# Designing a minibinder against a DUF1652 protein

The target was a DUF1652 domain-containing protein from Pseudomonas caspiana.

Target sequence: MYSKPDIQRVLETAFLPSRCECAIGVSDNFSVKLINPESGDIELYVTGIAFSELSTSRSIARLVLSLKEQRDLMGKMELSMKRLG

Starting minibinder: MKLKFGEEYIATAKKVSEGEYEAYVAFKKMTEEEAIEYAKKNRKEIYEVLKDLIGGEPDLSFKIKRVFRAKNGYIVLMFDVSKKR

In silico complex, binder last:
């Protein structure tokens, strides 16, 4: 299992130019907050990530890819959310 | 992207492999706890939404895999959904 500083470093690099704030909670979960560096707005905030997703370099790479895809999807859904009222 | 509209949410799904989907249900005016409770209490409604989104019968084992907070504070529930047959 990778150390918290190592995991932070990988994630911070993987999401550039977005800022990545990550934290380990007291209940053995992990959170990732992606922040737009120009506006300071939250692009995506995910909580409850299982530590098992951080256990290998392969699982971390899959997490990064999935979070990037989910950020893009949330952006598309946001436009439709405006129409919902 | 195919969208399904409910009174309190919109939903979409993404095919990840043959018979396997990730479904996203985004709530505009609910907290995380409210959204999770809504999905649990309204499982039949969610089932019908998933069925429409994937074009076939979802396996009854679907459950919330991940929770996101998107820009503007919307709460999004992600489900792993297997299509029967």
């Amino acid at each position: 299992m990778y150390s918290k500083p190592d995991i932070q470093r990988v994630l911070e690099t993987a999401f550039l130019p977005s800022r990545c704030e990550c934290a380990i909670g007291v209940s053995d979960n992990f959170s990732v907050k992606l922040i737009n560096p120009e506006s300071g707005d939250i692009e995506l905030y995910v909580t409850g990530i299982a530590f098992s997703e951080l256990s290998t370099s392969r699982s971390i790479a899959r997490l990064v890819l999935s979070l990037k895809e989910q950020r893009d999807l949330m952006g598309k859904m946001e436009l439709s959310m405006k129409r919902l009222g | 992207m195919k969208l399904k509209f409910g009174e309190e949410y919109i939903a979409t799904a993404k095919k990840v492999s043959e018979g396997e989907y990730e479904a996203y249900v985004a709530f505009k005016k609910m907290t995380e706890e409210e959204a999770i409770e809504y999905a649990k209490k309204n499982r039949k409604e969610i089932y019908e939404v998933l069925k429409d989104l994937i074009g076939g019968e979802p396996d009854l084992s679907f459950k919330i895999k991940r929770v996101f907070r998107a820009k503007n504070g919307y709460i999004v529930l992600m489900f792993d959904v297997s299509k029967k047959r």

All structures and outcomes here were predicted by computation, and none was measured in an experiment.

## 1. F68L and Y74H

We began with the starting design as the reference. In the binder's third strand, Phe68 lay against the target's Leu44, Val46 and Gln70, while Tyr74, in a loop, rested on the target's Glu78 and Met81. Changing them to leucine and histidine left the ranking about level, so the reference stayed.

Leu68 kept those partners and added the target's Met74, and His74 gained a hydrogen bond to Glu78. Smaller side chains could apparently do much the same job.

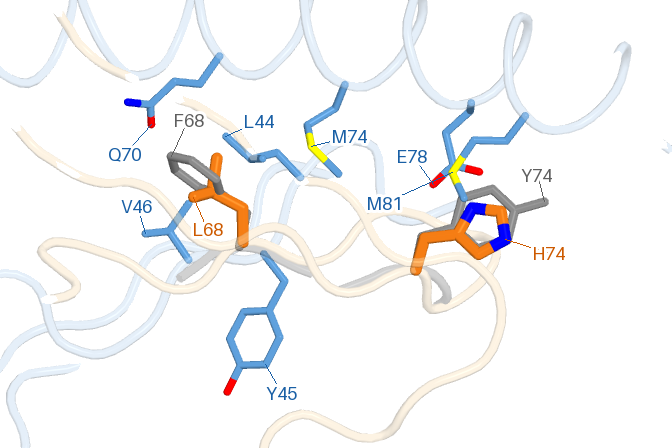
F68L and Y74H among target residues including Leu44, Val46, Gln70 and Glu78, with old side chains gray, new ones orange and the target's residues blue. Here and below, any dashes link polar atoms that lie close in one sampled model; the description keeps to bonds found in a majority of the models.

## 2. V67L and V76F

Val67, in the third strand, only grazed the target's Tyr45 to Thr47. Val76, in the fourth, sat against the target's Met74. With both enlarged, the variant ranked lower and was dropped.

Yet Leu67 made a backbone hydrogen bond to the target's Thr47, and Phe76 reached Met77 and Glu78 as well. The binder's Ile10 lost the target's Leu84, so perhaps the added bulk disturbed the fit elsewhere.

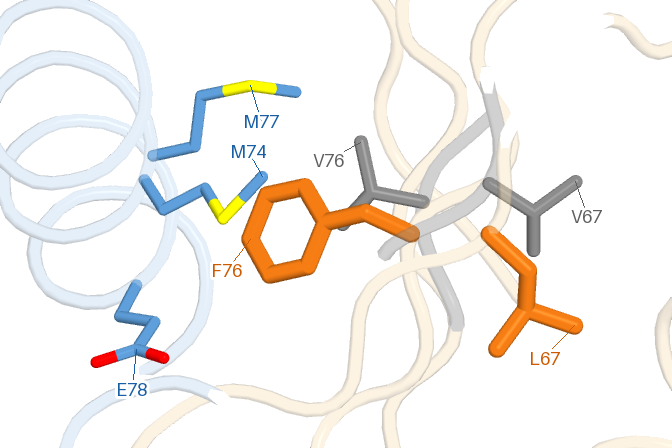
V76F and V67L, with the target's Met74, Met77 and Glu78.

## 3. E8L and I10V

Glu8, in a binder loop, had no lasting contact, whereas Ile10, in the first strand, nestled against the target's Ser80, Met81 and Leu84. This variant came out far behind in the prediction.

The binder could no longer be placed reliably, leaving no contacts to interpret. A lost surface charge, a shortened hydrophobic side chain or their combination could have been responsible.

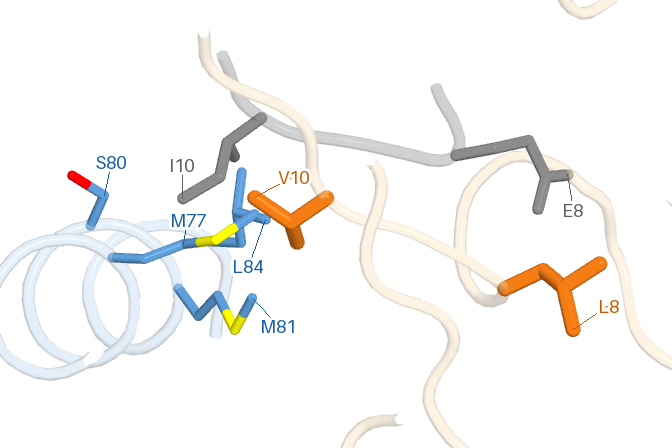
I10V and E8L, with the target's Met77, Ser80, Met81 and Leu84.

## 4. E8K and Y74H

Here the charge of the binder's Glu8 was reversed, and histidine again replaced Tyr74, which lay on the target's Glu78 and Met81. The variant ranked higher and became the reference, carrying both mutations forward.

Lys8 merely brushed the target's Leu84, and His74 held on to Met81. Elsewhere, the binder's Tyr24 gained a hydrogen bond to the target's Gln70, and Val67 a backbone bond to Thr47. Those bonds had also appeared in variants that did not improve, so the contacts left the gain unexplained.

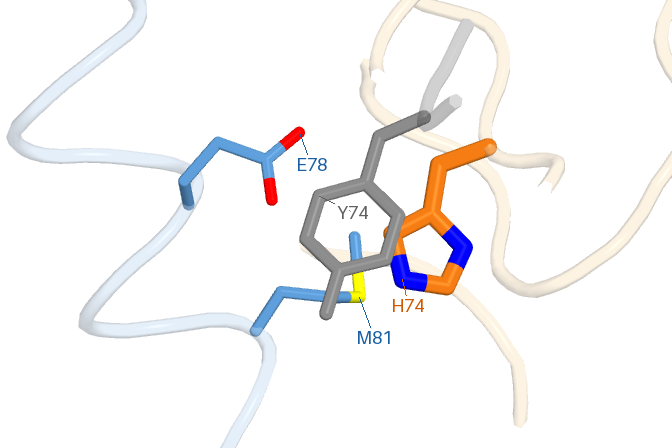
Y74H, with the target's Glu78 and Met81.

## 5. L3A and K28R

Both mutations fell in binder loops. Leu3 skimmed the target's Ser80, and Lys28 leaned on Met81 while hydrogen-bonding to the backbone of Leu84 and Gly85 at the target's tail. The pair ranked below the reference.

Ala3 made no lasting contact. Arg28 kept Met81 and the bond to Gly85 but lost the bond to Leu84. Arginine preserved the charge, but its broader tip may have suited the tail less well.

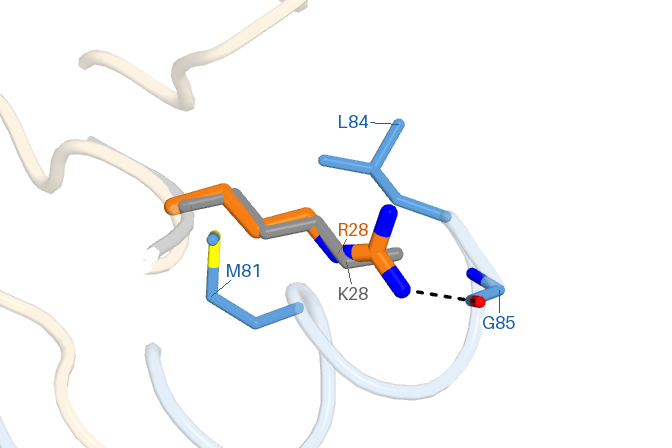
K28R, with the target's Met81, Leu84 and Gly85.

## 6. A26G and F68L

Ala26, in the second strand, lightly touched the target's Met77 and Met81. Phe68 now covered the target's Leu44, Val46, Gln70 and Met74. Trimming both put the variant ahead in the prediction, and it took over as the reference.

Gly26 remained a marginal contact, and Leu68 gave up Val46. The binder's Lys71 gained packing against the target's Asp41 and a backbone hydrogen bond to Ile42, while Tyr24 lost Met74 and Met77. Less bulk may have let the surfaces settle differently, though neither mutation could be credited alone.

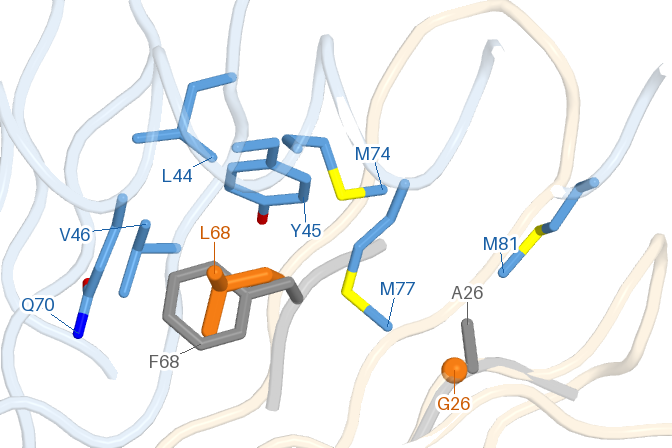
F68L and A26G, with target residues including Leu44, Gln70, Met74 and Met77.

## 7. K28R and K71E

Lys28 by now only brushed the target's Met81 and Gly85. Lys71, in another loop, formed a salt bridge with the target's Asp41 and a backbone bond with Ile42. The variant ranked lower.

The binder docked differently, with Arg28 out of steady contact and Glu71 just grazing the target's Leu73. A negative charge facing Asp41 would be expected to repel it, although K28R had also featured in an earlier decline.

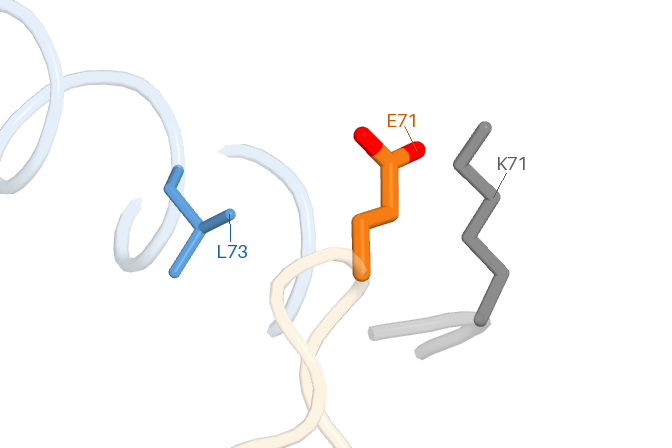
K71E near the target's Leu73, with the old binder overlaid on the new pose.

## 8. F5Y and R66N

Phe5, in a loop, rested on the target's Ser80. Arg66, in the third strand, lay along the target's Val46 and Ile49, formed a salt bridge with Glu53, and hydrogen-bonded to Ser66 and Gln70. This variant came out behind.

The pose changed, and neither Tyr5 nor Asn66 held a steady contact. Short, neutral asparagine offers neither arginine's reach nor its charge, which plausibly cost the binder an anchor.

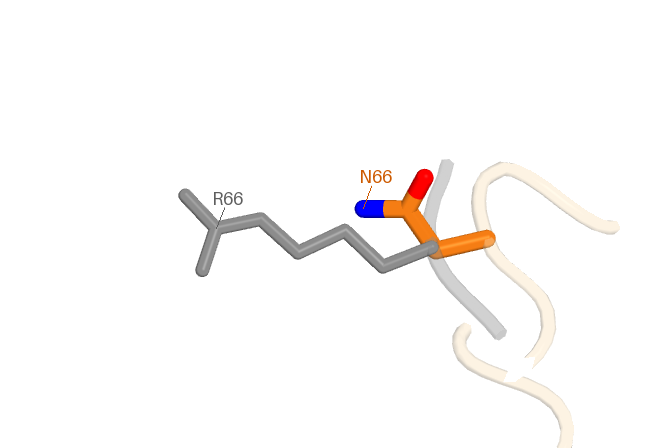
R66N, with the old binder overlaid on the new pose and no target residue near enough to draw.

## 9. R66I and L68S

Arg66, the partner of the target's Glu53, became hydrophobic. Leu68, which sat against the target's Leu44, Gln70 and Met74, became small and polar. The ranking fell far below the reference.

In a different pose, Ile66 met the target's Met81, and Ser68 met Met77 and Met81. Losing a salt bridge and a hydrophobic contact together probably left the third strand little to hold it in place.

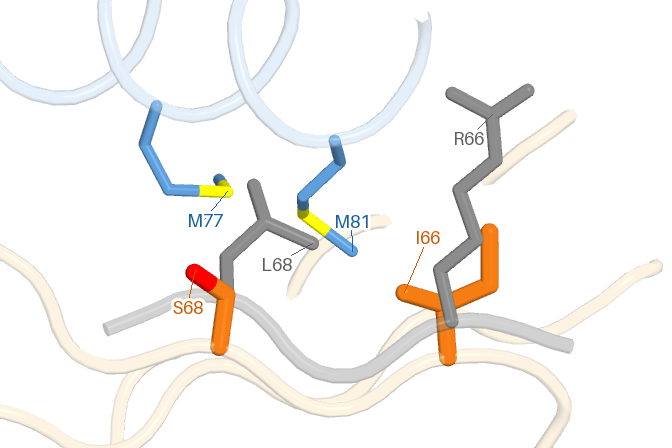
R66I and L68S near the target's Met77 and Met81, with the old binder overlaid on the new pose.

## 10. V67K and A70W

Val67 paired through its backbone with the target's Thr47. Ala70, in the loop beyond, was in light contact with the target's Ile42, Glu43 and Met74. With lysine and tryptophan there, the variant ranked much lower.

The binder moved again: Lys67 grazed the target's Met81, and Trp70 lay on Met74 and Met77. The large ring may not have fitted the original arrangement, and lysine may have supported the strand less well than valine.

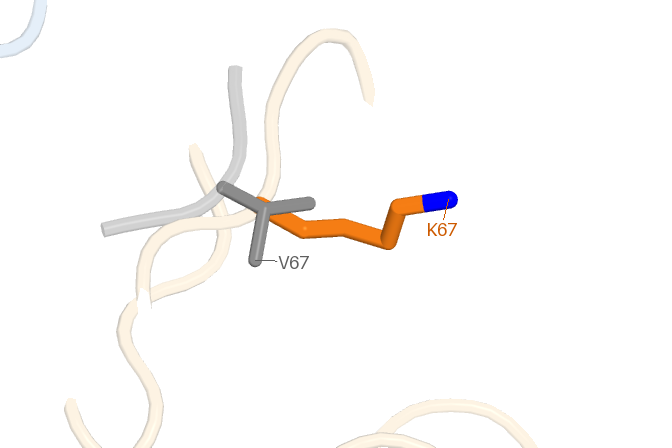
V67K, with the old binder overlaid on the new pose and no target residue within drawing range.

## 11. I10V and L68M

Ile10 spanned the target's Met77, Ser80, Met81 and Leu84, and Leu68 touched Leu44, Gln70 and Met74. The variant ranked about even with the reference and was not kept.

Val10 retained only Met81, while Met68 kept leucine's partners and added Val46. Flexible, hydrophobic methionine seemed to suit that site. Valine at 10 was tolerable here, so it was unlikely to be the whole explanation for the third variant's fall.

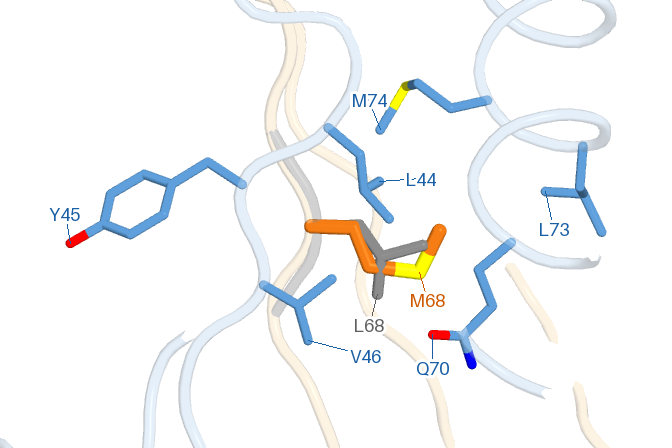
L68M, with target residues including Leu44, Val46, Gln70 and Met74.

## 12. H74K and D80K

The binder's His74 rested on the target's Glu78 and Met81, while its Asp80, in the fourth strand, had no regular partner. Turning both into lysine left the variant far behind in the prediction.

Lys74 kept Met81 but lost Glu78, despite their opposite charges, and Lys80 stayed out of contact. A ring may fit position 74 better, but the contacts hardly explained so large a drop.

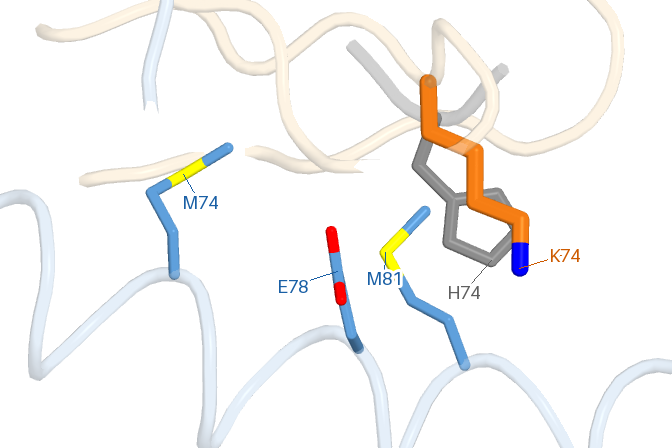
H74K, with the target's Met74, Glu78 and Met81.

## 13. K14L and L68Q

Lys14, in the first strand, made a salt bridge with the target's Glu69. Leu68 occupied its site by the target's Leu44, Gln70 and Met74. This pair ranked far lower.

Leu14 lost the bridge and only skimmed the target's Leu73. Gln68 hydrogen-bonded to Gln70 but left Leu44, and the binder's Lys71 lost its backbone bond to Ile42. The new bond probably could not repay the lost charge pair and the placing of an amide among hydrophobic side chains.

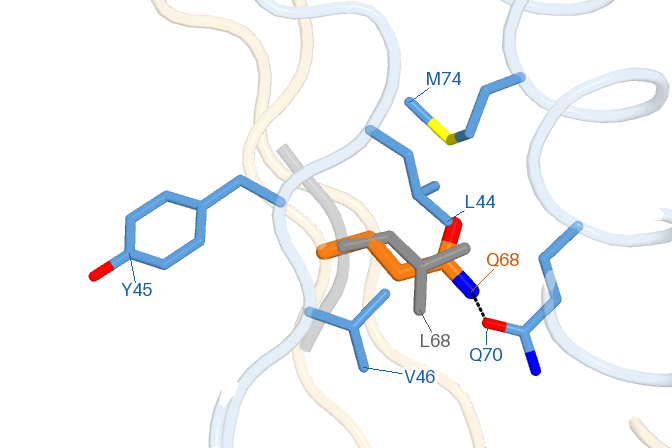
L68Q, with target residues including Leu44, Val46, Gln70 and Met74.

## 14. V67I and A70G

These mutations revisited Val67, the backbone partner of the target's Thr47, and Ala70, which brushed the target's Ile42, Glu43 and Met74. The variant came out ahead, and both were carried into the new reference.

Ile67 kept the backbone bond, Gly70 remained a light contact, and the binder's Lys71 gained a backbone hydrogen bond to the target's Glu78. Isoleucine shares valine's strand-favoring branched shape, and glycine may have let the loop adjust. Their separate contributions were unknown.

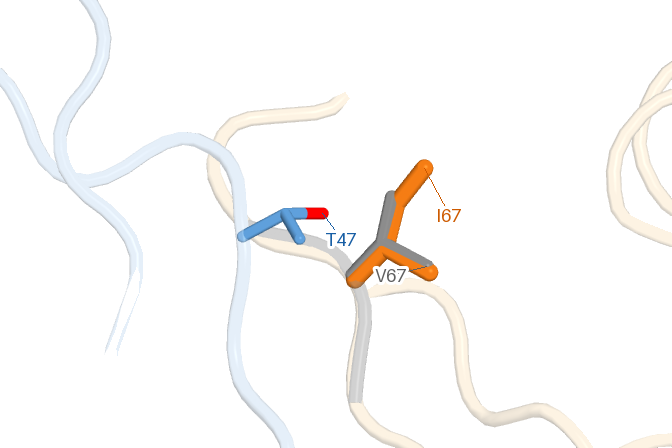
V67I, with the target's Thr47.

## 15. Y24L and V76I

Tyr24, in the second strand, lay against the target's Gln70 and Leu73 and hydrogen-bonded to Gln70. Val76 touched the target's Met74 and Met77. The variant ranked far beneath the reference.

Leu24 kept only Leu73, whereas Ile76 had the same partners as valine. Losing tyrosine's ring and hydroxyl was the more visible cause, though crowding at 76 could also have contributed.

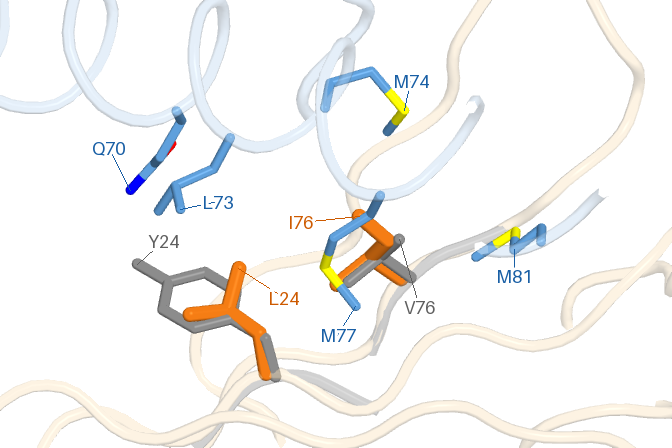
Y24L and V76I, with target residues including Gln70, Leu73, Met74 and Met77.

## 16. T12L and L68T

Thr12, in the first strand, just reached the target's Leu73 and Met77, and Leu68 now sat against Leu44 and Gln70. The prediction put this variant well behind, by a large margin.

Leu12 settled onto both its neighbors, and Thr68 touched the target's Leu44, Val46 and Met74 and hydrogen-bonded to Gln70. However, the binder's Tyr24 and Arg66 lost their own bonds to Gln70. A polar group at 68 may have disrupted that network.

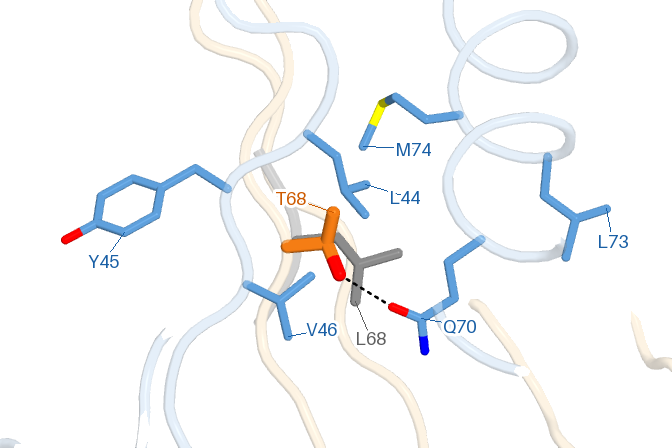
L68T, with target residues including Leu44, Val46, Gln70 and Met74.

## 17. I10P and L68K

Ile10, lying along the target's helix from Met77 to Leu84, became proline. Leu68, beside the target's Leu44 and Gln70, became lysine. The result ranked much lower than the reference.

The pose changed, with Pro10 grazing the target patch around Leu44, and Lys68 lying on Met77, Ser80 and Met81. Proline disrupts a strand's hydrogen bonding, and a charge is costly to bury, so either could have displaced the binder.

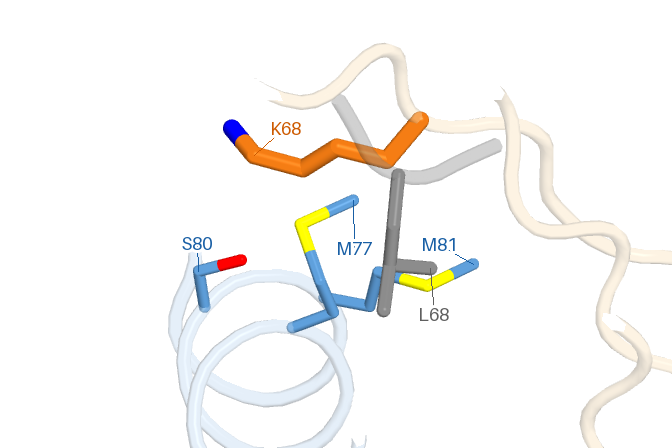
L68K near the target's Met77, Ser80 and Met81, with the old binder overlaid on the new pose.

## 18. M1P and Y24E

Met1, at the binder's tip, rested on the target's Leu73 and Lys76, while Tyr24 contacted Leu73 and hydrogen-bonded to Gln70. This variant ranked lower.

Pro1 only brushed Lys76, and Glu24 kept Leu73 but lost Gln70. Like leucine before it, glutamate seemed unable to stand in for tyrosine, though the loss at position 1 may also have mattered.

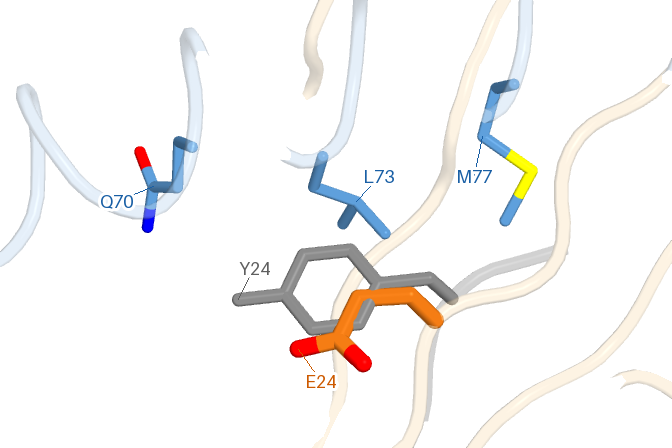
Y24E, with the target's Gln70, Leu73 and Met77.

## 19. F5L and F27M

Phe5 now lay against the target's Arg83, and Phe27, in the second strand, skimmed the target's Met81. Replacing both rings left the variant behind in the prediction.

Leu5 only grazed Ser80, and Met27 remained marginal. The binder's Glu32 gained a hydrogen bond to the target's Thr47, but Lys71 lost its salt bridge with Asp41. A flat ring may have suited Arg83 better, or the change at 27 may have shifted the binder's own packing.

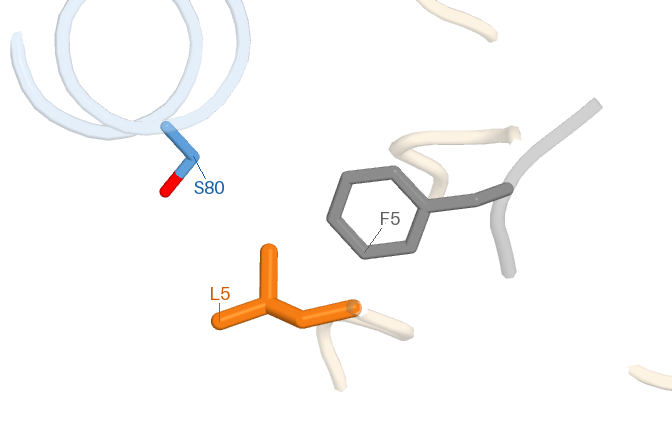
F5L near the target's Ser80, with the old binder overlaid on the new pose.

## What this target wants from a binder

The best design was variant 14, carrying E8K, A26G, V67I, F68L, A70G and Y74H. It ranked far higher than the start, with a confidently predicted interface.

Its sequence: MKLKFGEKYIATAKKVSEGEYEAYVGFKKMTEEEAIEYAKKNRKEIYEVLKDLIGGEPDLSFKIKRILRGKNGHIVLMFDVSKKR

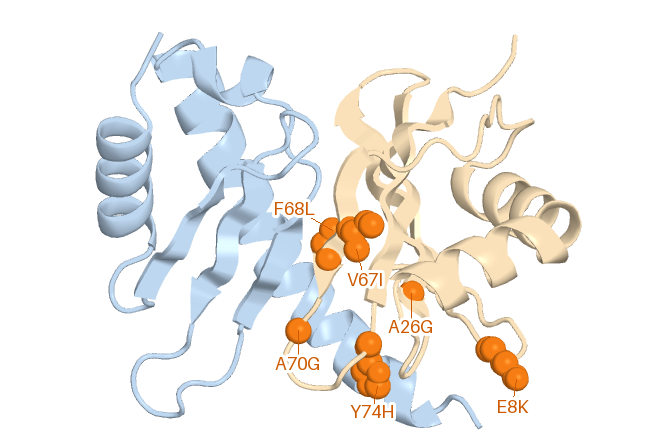
The final complex, with the target pale blue, the binder pale orange and the side chains that differ from the start as orange spheres.

The predictions favored a binder strand paired with the target's own, through backbone bonds from Ile67 to Thr47 and from Arg69 to Tyr45. Between them, binder position 68 suited a hydrophobic side chain: leucine, methionine or phenylalanine. Every variant with a polar or charged residue there ranked far lower.

Along the target's helix, the predictions favored tyrosine at binder position 24 for Gln70 and Leu73, a branched hydrophobic residue at 10 for Met81, histidine at 74 for Glu78 and Met81, and valine at 76 for Met74 and Met77. They also favored positive partners for the target's acids: Arg66 for Glu53, Lys14 for Glu69 and Lys71 for Asp41.

The changes to avoid, on these predictions, were breaking those charge pairs, making 68 polar, replacing Tyr24 and adding bulk at 70 or 76. Small residues at 26 and 70 accompanied gains, while extra contacts alone often did not. Because the mutations always came in pairs, each of these preferences remained an inference.